Q: My target is an SCP-2 family sterol carrier protein from an Actinomycetes bacterium: MDIRAFFESLPAKADPADIAGIDNTYCFVIENTGTWNVTIRDSSVTVGEGEAAADTTFRLSAETFEKLADGKQNPMMAYMTGKLKVEGDLGAATKLQHLF

My starting antibody Fv is: VH: DVQLQESGPSLVKPSQTLSLTCSVTGDVHTINKWSWIRKFPGNRLEYMGYVNKYGETFYNPSLKSRISITRDTSKNQYYLDLNSVTTEDTATYYCANDVQGYWGQGTLVTVSA VL: DIVLTQSPATLSVTPGNSVSLSCRASQSVKKVLHWYQQKSHESPRLLIKAASTRMSGIPSRFSGSGSGTDFTLSINSVETEDFGMYFCQQAIEKPRTFGGGTKLEIK

Predicted complex (target, then binder):
């Protein structure tokens, strides 16, 4: 999977009806791959590259990210087993599960 | 590229269940929702519902007691069941991801005694 | 449900002329309004996303404008391949809804 292409496509594939009312910032730190910041506001998604302060930060391996994006890994199980580390606002984190 | 293809019967009798399959090929990981949309005679389009990659569903309230959308991720197949059909359910049925603009070719289903 | 009203129902045009198609929403959909083309025996084709964003591969003669409740699809210098049905769709809330369509036909 091309993880950079995944994040670049995210604004186009996000369903506005699923993200309406979300006003949160997210940071994805993907080991040995890169860091992306994602802002969800006004029924839209914007994406930038690089680490930034965010409401919620996710830390995970590229393998775990790919399994999550392919629907082959349950996000809650990944969190519970330590494969997905979540820092900051956990309430904001739960709002994101429909974005992928 | 992603390709969607509907399959199923073209004729269903009133009171029966309409069952359709959507087969998805190509770059399937870019699709996170699989929707069913139908077009009635007279060009009226109706969004029926979806299933997402976690198995969560949305059903149009106009159909909620009659509709079921399910999936088999090992086959990349997505299913529509519409119970207790009447002649008013005669339409062309599409599987789609309408957010990203992917649509199948559509399949005409006629409900007739 | 959000009702989308398209006008006119039928629009006759000579190739080479320009047209505008209207879509009015019963309540604000902000900019989350999409335009589809559907020719006979074909599936819908997404032309314009989010009121004004042209999809890849769509000719520049197609353009969209509007926000809130009033939206327009413009086709400059209509070509013979453009004849068919045009639908608007709101995707701001569930269930998504479609307009009744405008038939673009040769004059």
């Amino acid at each position: 999977m091309d993880i950079r292409a995944f994040f670049e496509s995210l604004p186009a594939k996000a369903d506005p009806a699923d993200i309406a009312g979300i006003d949160n910032t997210y940071c994805f730190v993907i080991e040995n791959t890169g860091t992306w910041n994602v802002t969800i506001r006004d029924s839209s998604v914007t994406v930038g590259e690089g680490e930034a302060a965010a409401d919620t930060t996710f830390r995970l391996s590229a393998e775990t990210f790919e399994k999550l994006a392919d629907g082959k890994q349950n996000p809650m199980m990944a969190y519970m087993t330590g494969k997905l580390k979540v820092e900051g606002d956990l309430g904001a984190a739960t709002k994101l599960q429909h974005l992928f | 590229d992603v390709q969607l293809q509907e399959s199923g019967p073209s004729l269903v009798k009133p009171s029966q269940t309409l069952s359709l399959t959507c087969s998805v090929t190509g770059d399937v990981h870019t699709i996170n929702k699989w929707s069913w949309i139908r077009k009635f005679p007279g060009n009226r389009l109706e969004y029926m519902g979806y299933v997402n990659k976690y198995g969560e569903t949305f059903y149009n309230p106009s159909l909620k007691s009659r509709i079921s959308i399910t999936r088999d991720t090992s086959k990349n197949q997505y299913y529509l069941d519409l119970n207790s059909v009447t002649t008013e359910d005669t339409a062309t049925y599409y599987c789609a991801n309408d957010v990203q603009g992917y649509w199948g070719q559509g399949t005409l289903v006629t409900v007739s005694a | 449900d959000i009702v989308l009203t398209q006008s006119p129902a039928t629009l006759s045009v000579t190739p080479g002329n320009s047209v505008s198609l209207s879509c009015r929403a019963s309540q604000s959909v902000k900019k989350v309004l999409h335009w589809y083309q559907q020719k006979s025996h074909e599936s819908p084709r997404l032309l314009i996303k989010a009121a004004s964003t042209r999809m890849s591969g769509i000719p520049s003669r197609f353009s969209g404008s509007g926000s809130g409740t009033d939206f327009t699809l413009s086709i400059n210098s209509v070509e013979t391949e453009d004849f068919g049905m045009y639908f608007c769709q709101q995707a701001i809330e569930k269930p998504r809804t479609f307009g009744g369509g405008t038939k673009l036909e040769i004059k």

Where do they meet?

A: Binder residues here carry VH or VL, target residues have no prefix, and numbering is sequential along each chain. The target's acidic D15 and D18 form salt bridges with VH K33, VL K94 and VL R96. Nearby, P16 rests against VL V32, while hydrophobic F100 meets VH K53. All structures and binding effects here are computed, not measured.

Q: Does VH K53R, in CDR-H2, affect binding?

A: It doesn't appear to in the predictions, so the start remains the baseline, our best design so far. Lysine packs against F100, whereas arginine hydrogen-bonds to the A69 backbone but brings its positive charge near K13. VH Y54 also gains a hydrogen bond to the L68 backbone. Gains and costs may cancel.

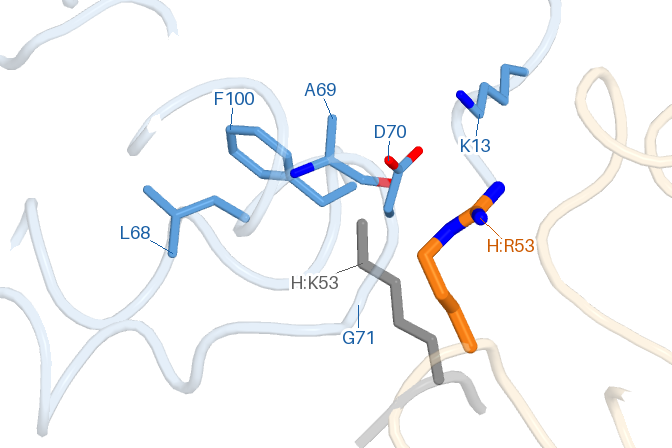
VH K53R, with the old side chain gray, the new one orange, and target residues including K13, A69 and F100 blue. Each close-up shows one of several predicted models, with close polar atoms joined by dashes; the text counts only contacts that most of the models share.

Q: Would ordering VH K53T give me a better binder?

A: Yes, a better one is predicted, and it becomes the baseline. Threonine keeps the F100 contact and adds D70. Hydrogen bonds also appear from VH H29 to D70 and from VH Y54 to the L68 backbone. A compact, branched side chain may let its neighbors settle closer.

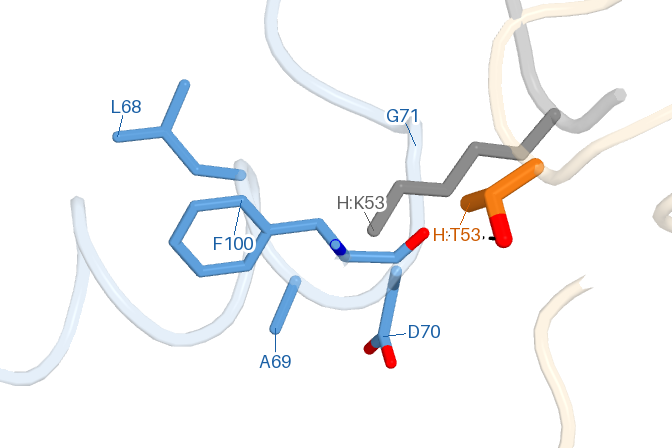
VH K53T beside target L68, D70 and F100.

Q: Does a variant with VH Y54G, VL V32F and VL R96Y bind less well than the baseline?

A: Yes, less well, as modelled. Glycine gives up tyrosine's bond to L68 and its packing against G71 and P75. VL F32 keeps P16 and adds S43, while VL Y96 trades the D15 salt bridge for a hydrogen bond and packing. The missing VH ring is a plausible cause, though this trial doesn't isolate it.

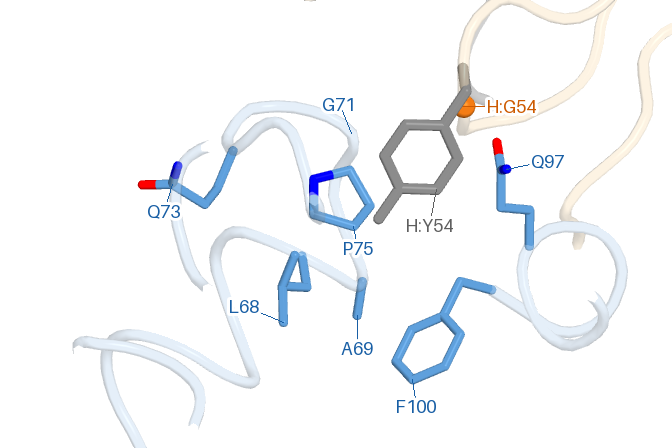
VH Y54G beside target L68, G71 and P75.

Q: Is VL A91L, in CDR-L3, worth synthesizing for tighter binding?

A: Likely so: predicted binding improves, and the swap is kept. Alanine only grazes D15, P16 and A17, while leucine's backbone hydrogen-bonds to that of A17. VH H29 loses its bond to D70. Since the new bond uses main-chain atoms, leucine may help by repositioning the loop.

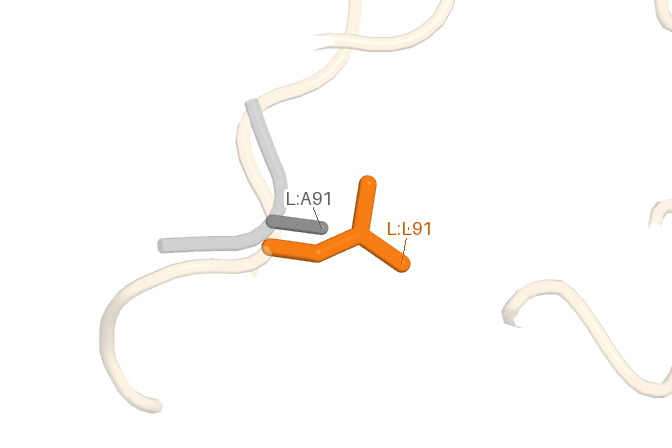
VL A91L, with no target residue close enough to be drawn.

Q: Do VH H29R, VH Y54N and VL I92L together affect binding?

A: They seem to: computed binding weakens. VH R29 gains a backbone hydrogen bond to K13, and VL position 92 stays peripheral. Asparagine loses tyrosine's L68 bond and its close fit against G71, P75, Q97 and F100. VH N32 also lets go of F100, and VH V99 of K13. Again, removing the ring may be the cost.

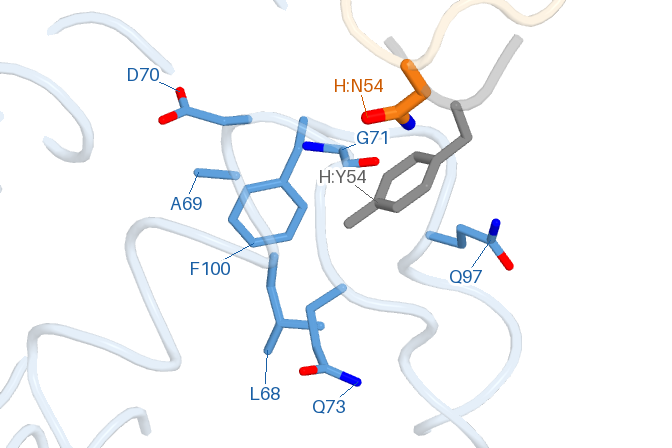
VH Y54N beside target L68, Q97 and F100.

Q: Would combining VH N32G, VH Y54F and VH V99I give me a better binder?

A: Yes, by prediction, and all three join the baseline. Phenylalanine lacks the hydroxyl for bonding to L68 but packs against it, keeping P75, Q97 and F100. Glycine surrenders the F100 hydrogen bond, and isoleucine retains only D15 from valine's contacts. VH H29 now meets M1 and A69 and regains its D70 bond, although VH T53 leaves D70 and VL L91 loses its A17 bond. No single swap can take the credit.

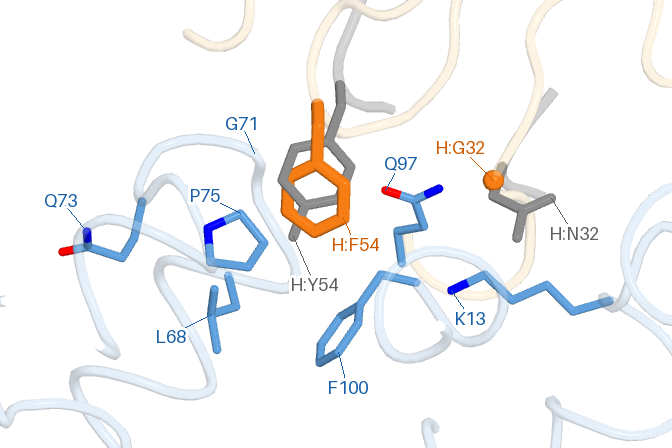
VH Y54F and VH N32G beside target K13, L68, P75 and F100.

Q: Does VH I31P with VH E56Q bind less well than that?

A: Yes, far less well in the predictions. Both positions only brush the target before and after. However, VH H29 loses K13, A69 and D70, even as VH I99 gains K13 and A14. Proline restricts the backbone and may distort CDR-H1.

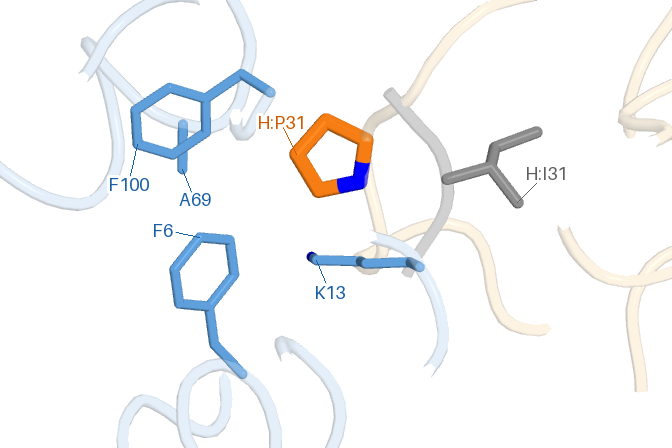
VH I31P near target F6, K13 and A69, with the old binder laid onto the new pose.

Q: Is a variant with VH I99N, VL K94M and VL R96N worth making?

A: No, it is expected to bind far worse. The VL swaps remove salt bridges to D18 and D15, along with packing against A17. VH N99 loses isoleucine's contact with D15, and VH F54 slips off L68. Removing both positive charges probably leaves the acidic patch poorly matched.

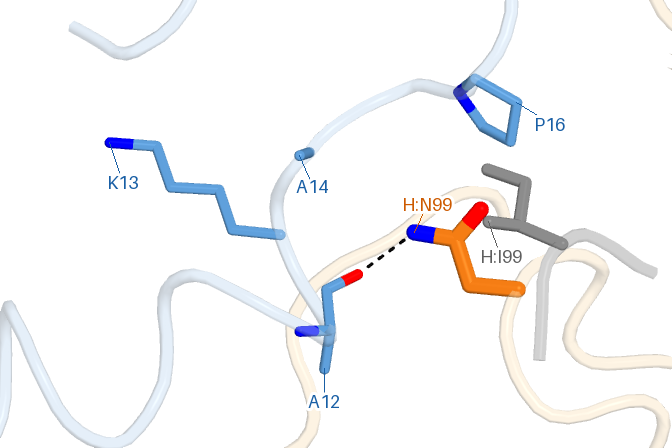
VH I99N near target A12, K13, A14 and P16, with the old binder laid onto the new pose.

Q: Does pairing VH T30S with VL R96N affect binding?

A: It seems to: predicted binding improves, and both are carried forward. Serine loosens threonine's contact with S9, and asparagine drops the D15 salt bridge, but VL K94 switches from D18 to D15. These contacts don't explain the gain, though the remaining lysine may cover for the arginine, which was impossible in the previous trial.

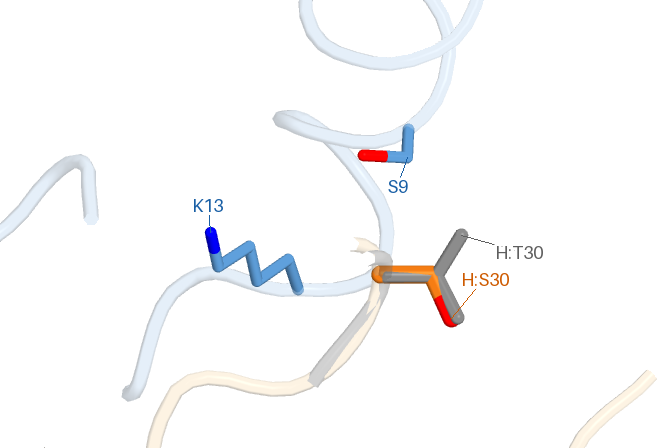
VH T30S beside target S9 and K13.

Q: Would ordering VH S30D, VH I99Y and VL K49P together improve things?

A: No, the predicted binder is far worse. In the baseline, VH I99 lies against D15 and P16, while the other two hardly reach the target. The variant cannot be placed reliably, so its contacts are unknown. Crowding by tyrosine or strain from a framework proline are only possibilities.

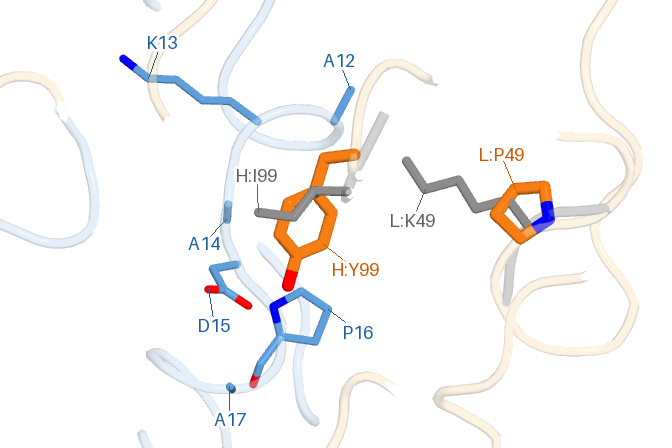
VH I99Y and VL K49P near target A12, D15 and P16, with the variant laid onto the earlier design's pose.

Q: Does VH I31Q with VH K33Y bind less well than the baseline?

A: Yes, far less well by computation, again with no dependable binding arrangement. VH I31 only skims K13, but VH K33 forms salt bridges with both D15 and D18. Neutral tyrosine cannot replace those, which may explain the drop.

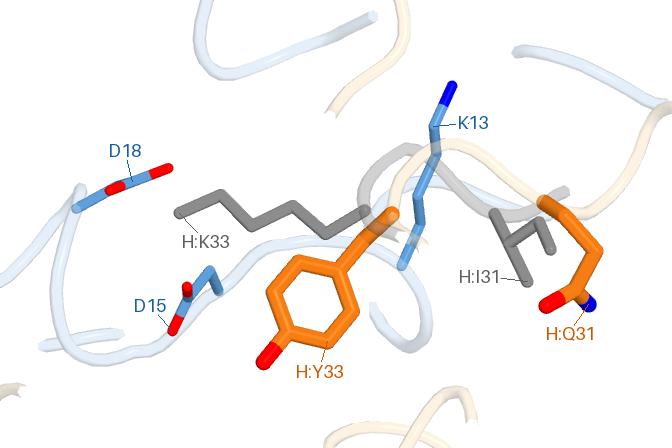
VH K33Y and VH I31Q near target K13, D15 and D18, with the variant laid onto the earlier design's pose.

Q: Is VH T53S worth synthesizing?

A: No, predicted binding is far worse. In this baseline, threonine hydrogen-bonds to the F100 backbone. Serine makes no lasting contact, and VH F54 loses L68. Both side chains have a hydroxyl, so threonine's extra methyl may hold it in position.

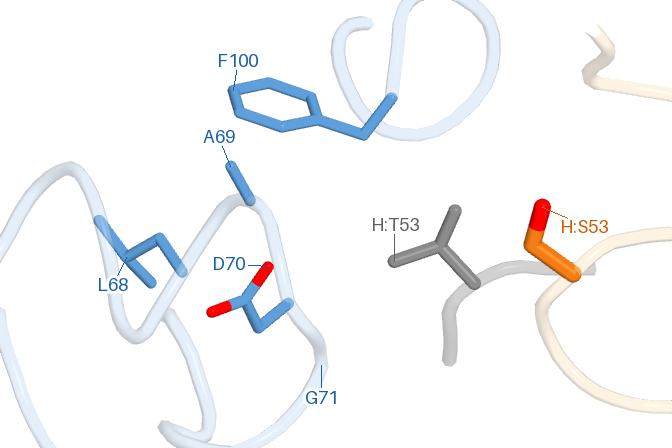
VH T53S beside target L68, D70 and F100.

Q: Does VH I31T affect binding?

A: Apparently: modelled binding weakens. Either residue just grazes K13, and VH Q100 even gains packing there, so the contacts offer no explanation. Isoleucine might support the loop's own shape.

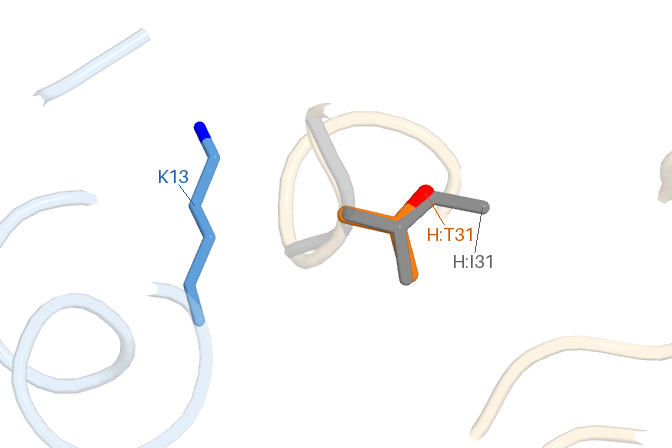
VH I31T beside target K13.

Q: Would VH S30I give me a better binder?

A: No, an equivalent one is predicted, so serine stays. Isoleucine turns a glancing contact with S9 into real packing, which suggests that contact matters little.

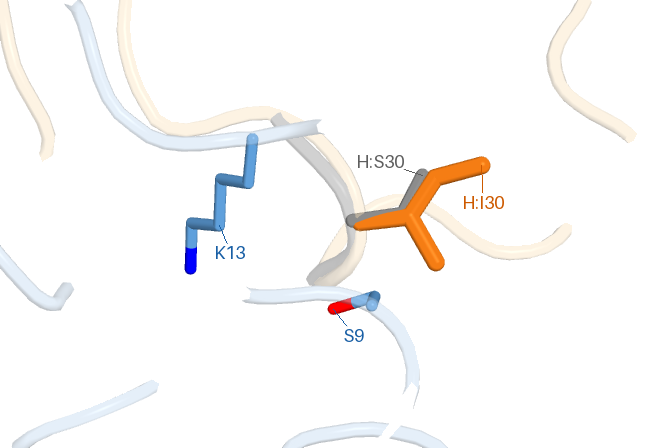
VH S30I beside target S9 and K13.

Q: Does VH T53K with VH I99T bind less well than the baseline?

A: Yes, much less well, as computed. Lysine exchanges the F100 hydrogen bond for packing there and a bond to the A69 backbone, but sits near positively charged K13. VH T99 loosens the hold on D15 and P16, and VH H29 loses M1, A69 and D70. New contacts from VH E56 to target H98 and from VH Q100 to K13 apparently cannot compensate.

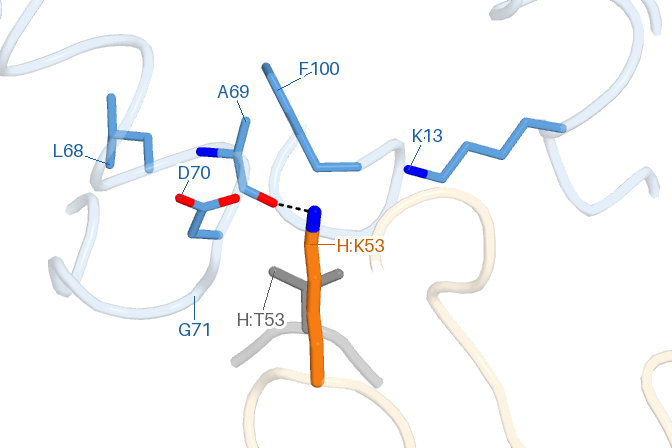
VH T53K beside target K13, A69 and F100.

Q: Is VH F54W worth making for tighter binding?

A: No, it is predicted to bind worse. Tryptophan keeps P75, Q97 and F100, adds target L96 and hydrogen-bonds to the L68 backbone, but no longer packs against L68 or G71. The smaller, wholly nonpolar ring may fit better.

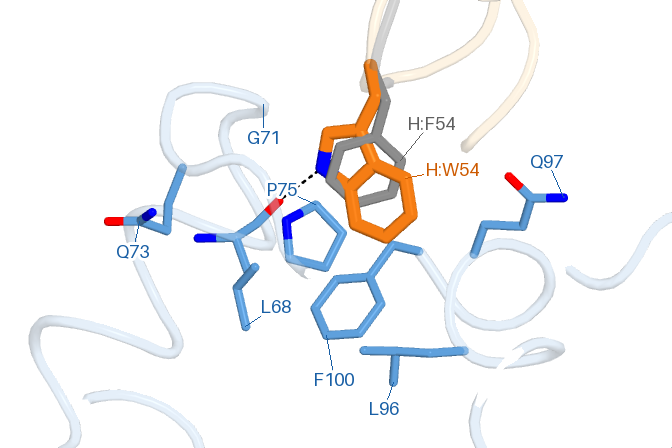
VH F54W beside target L68, P75, L96 and F100.

Q: Which design comes out best overall?

A: The one carrying VH T30S, N32G, K53T, Y54F and V99I, plus VL A91L and R96N. It is predicted to bind far better than the start, with a confidently modelled interface: VH: DVQLQESGPSLVKPSQTLSLTCSVTGDVHSIGKWSWIRKFPGNRLEYMGYVNTFGETFYNPSLKSRISITRDTSKNQYYLDLNSVTTEDTATYYCANDIQGYWGQGTLVTVSA VL: DIVLTQSPATLSVTPGNSVSLSCRASQSVKKVLHWYQQKSHESPRLLIKAASTRMSGIPSRFSGSGSGTDFTLSINSVETEDFGMYFCQQLIEKPNTFGGGTKLEIK

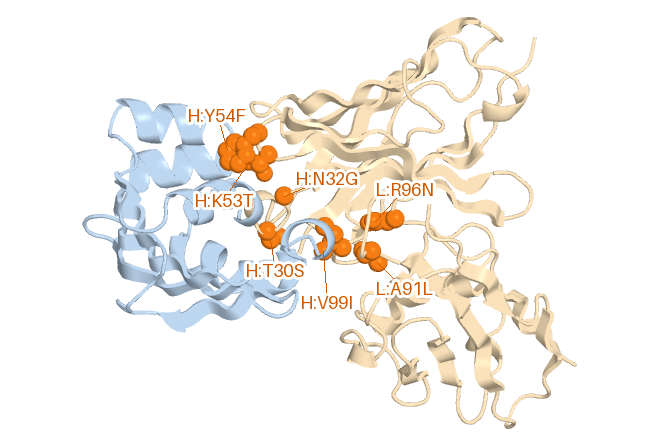
The final complex, with the target pale blue, the binder pale orange and side chains that differ from the start as orange spheres.

Q: What does this target want from a binder?

A: The predictions favor a ring at VH 54 against L68, G71, P75, Q97 and F100, with phenylalanine preferred to tryptophan. Beside it, they favor VH T53 bonding to the F100 backbone. The acidic patch is served by positive VH K33 and VL K94, with nonpolar VH I99 and VL V32 against P16. VH H29 adds hydrogen bonds to D70 and K13.

They argue against serine or long cations at VH 53, and against replacing VH I31 despite its slight contact. Small residues at VH 54, polar ones at VH 99, prolines and losing either lysine also fare poorly, though only tested in combinations. An added contact alone does not guarantee better predicted binding.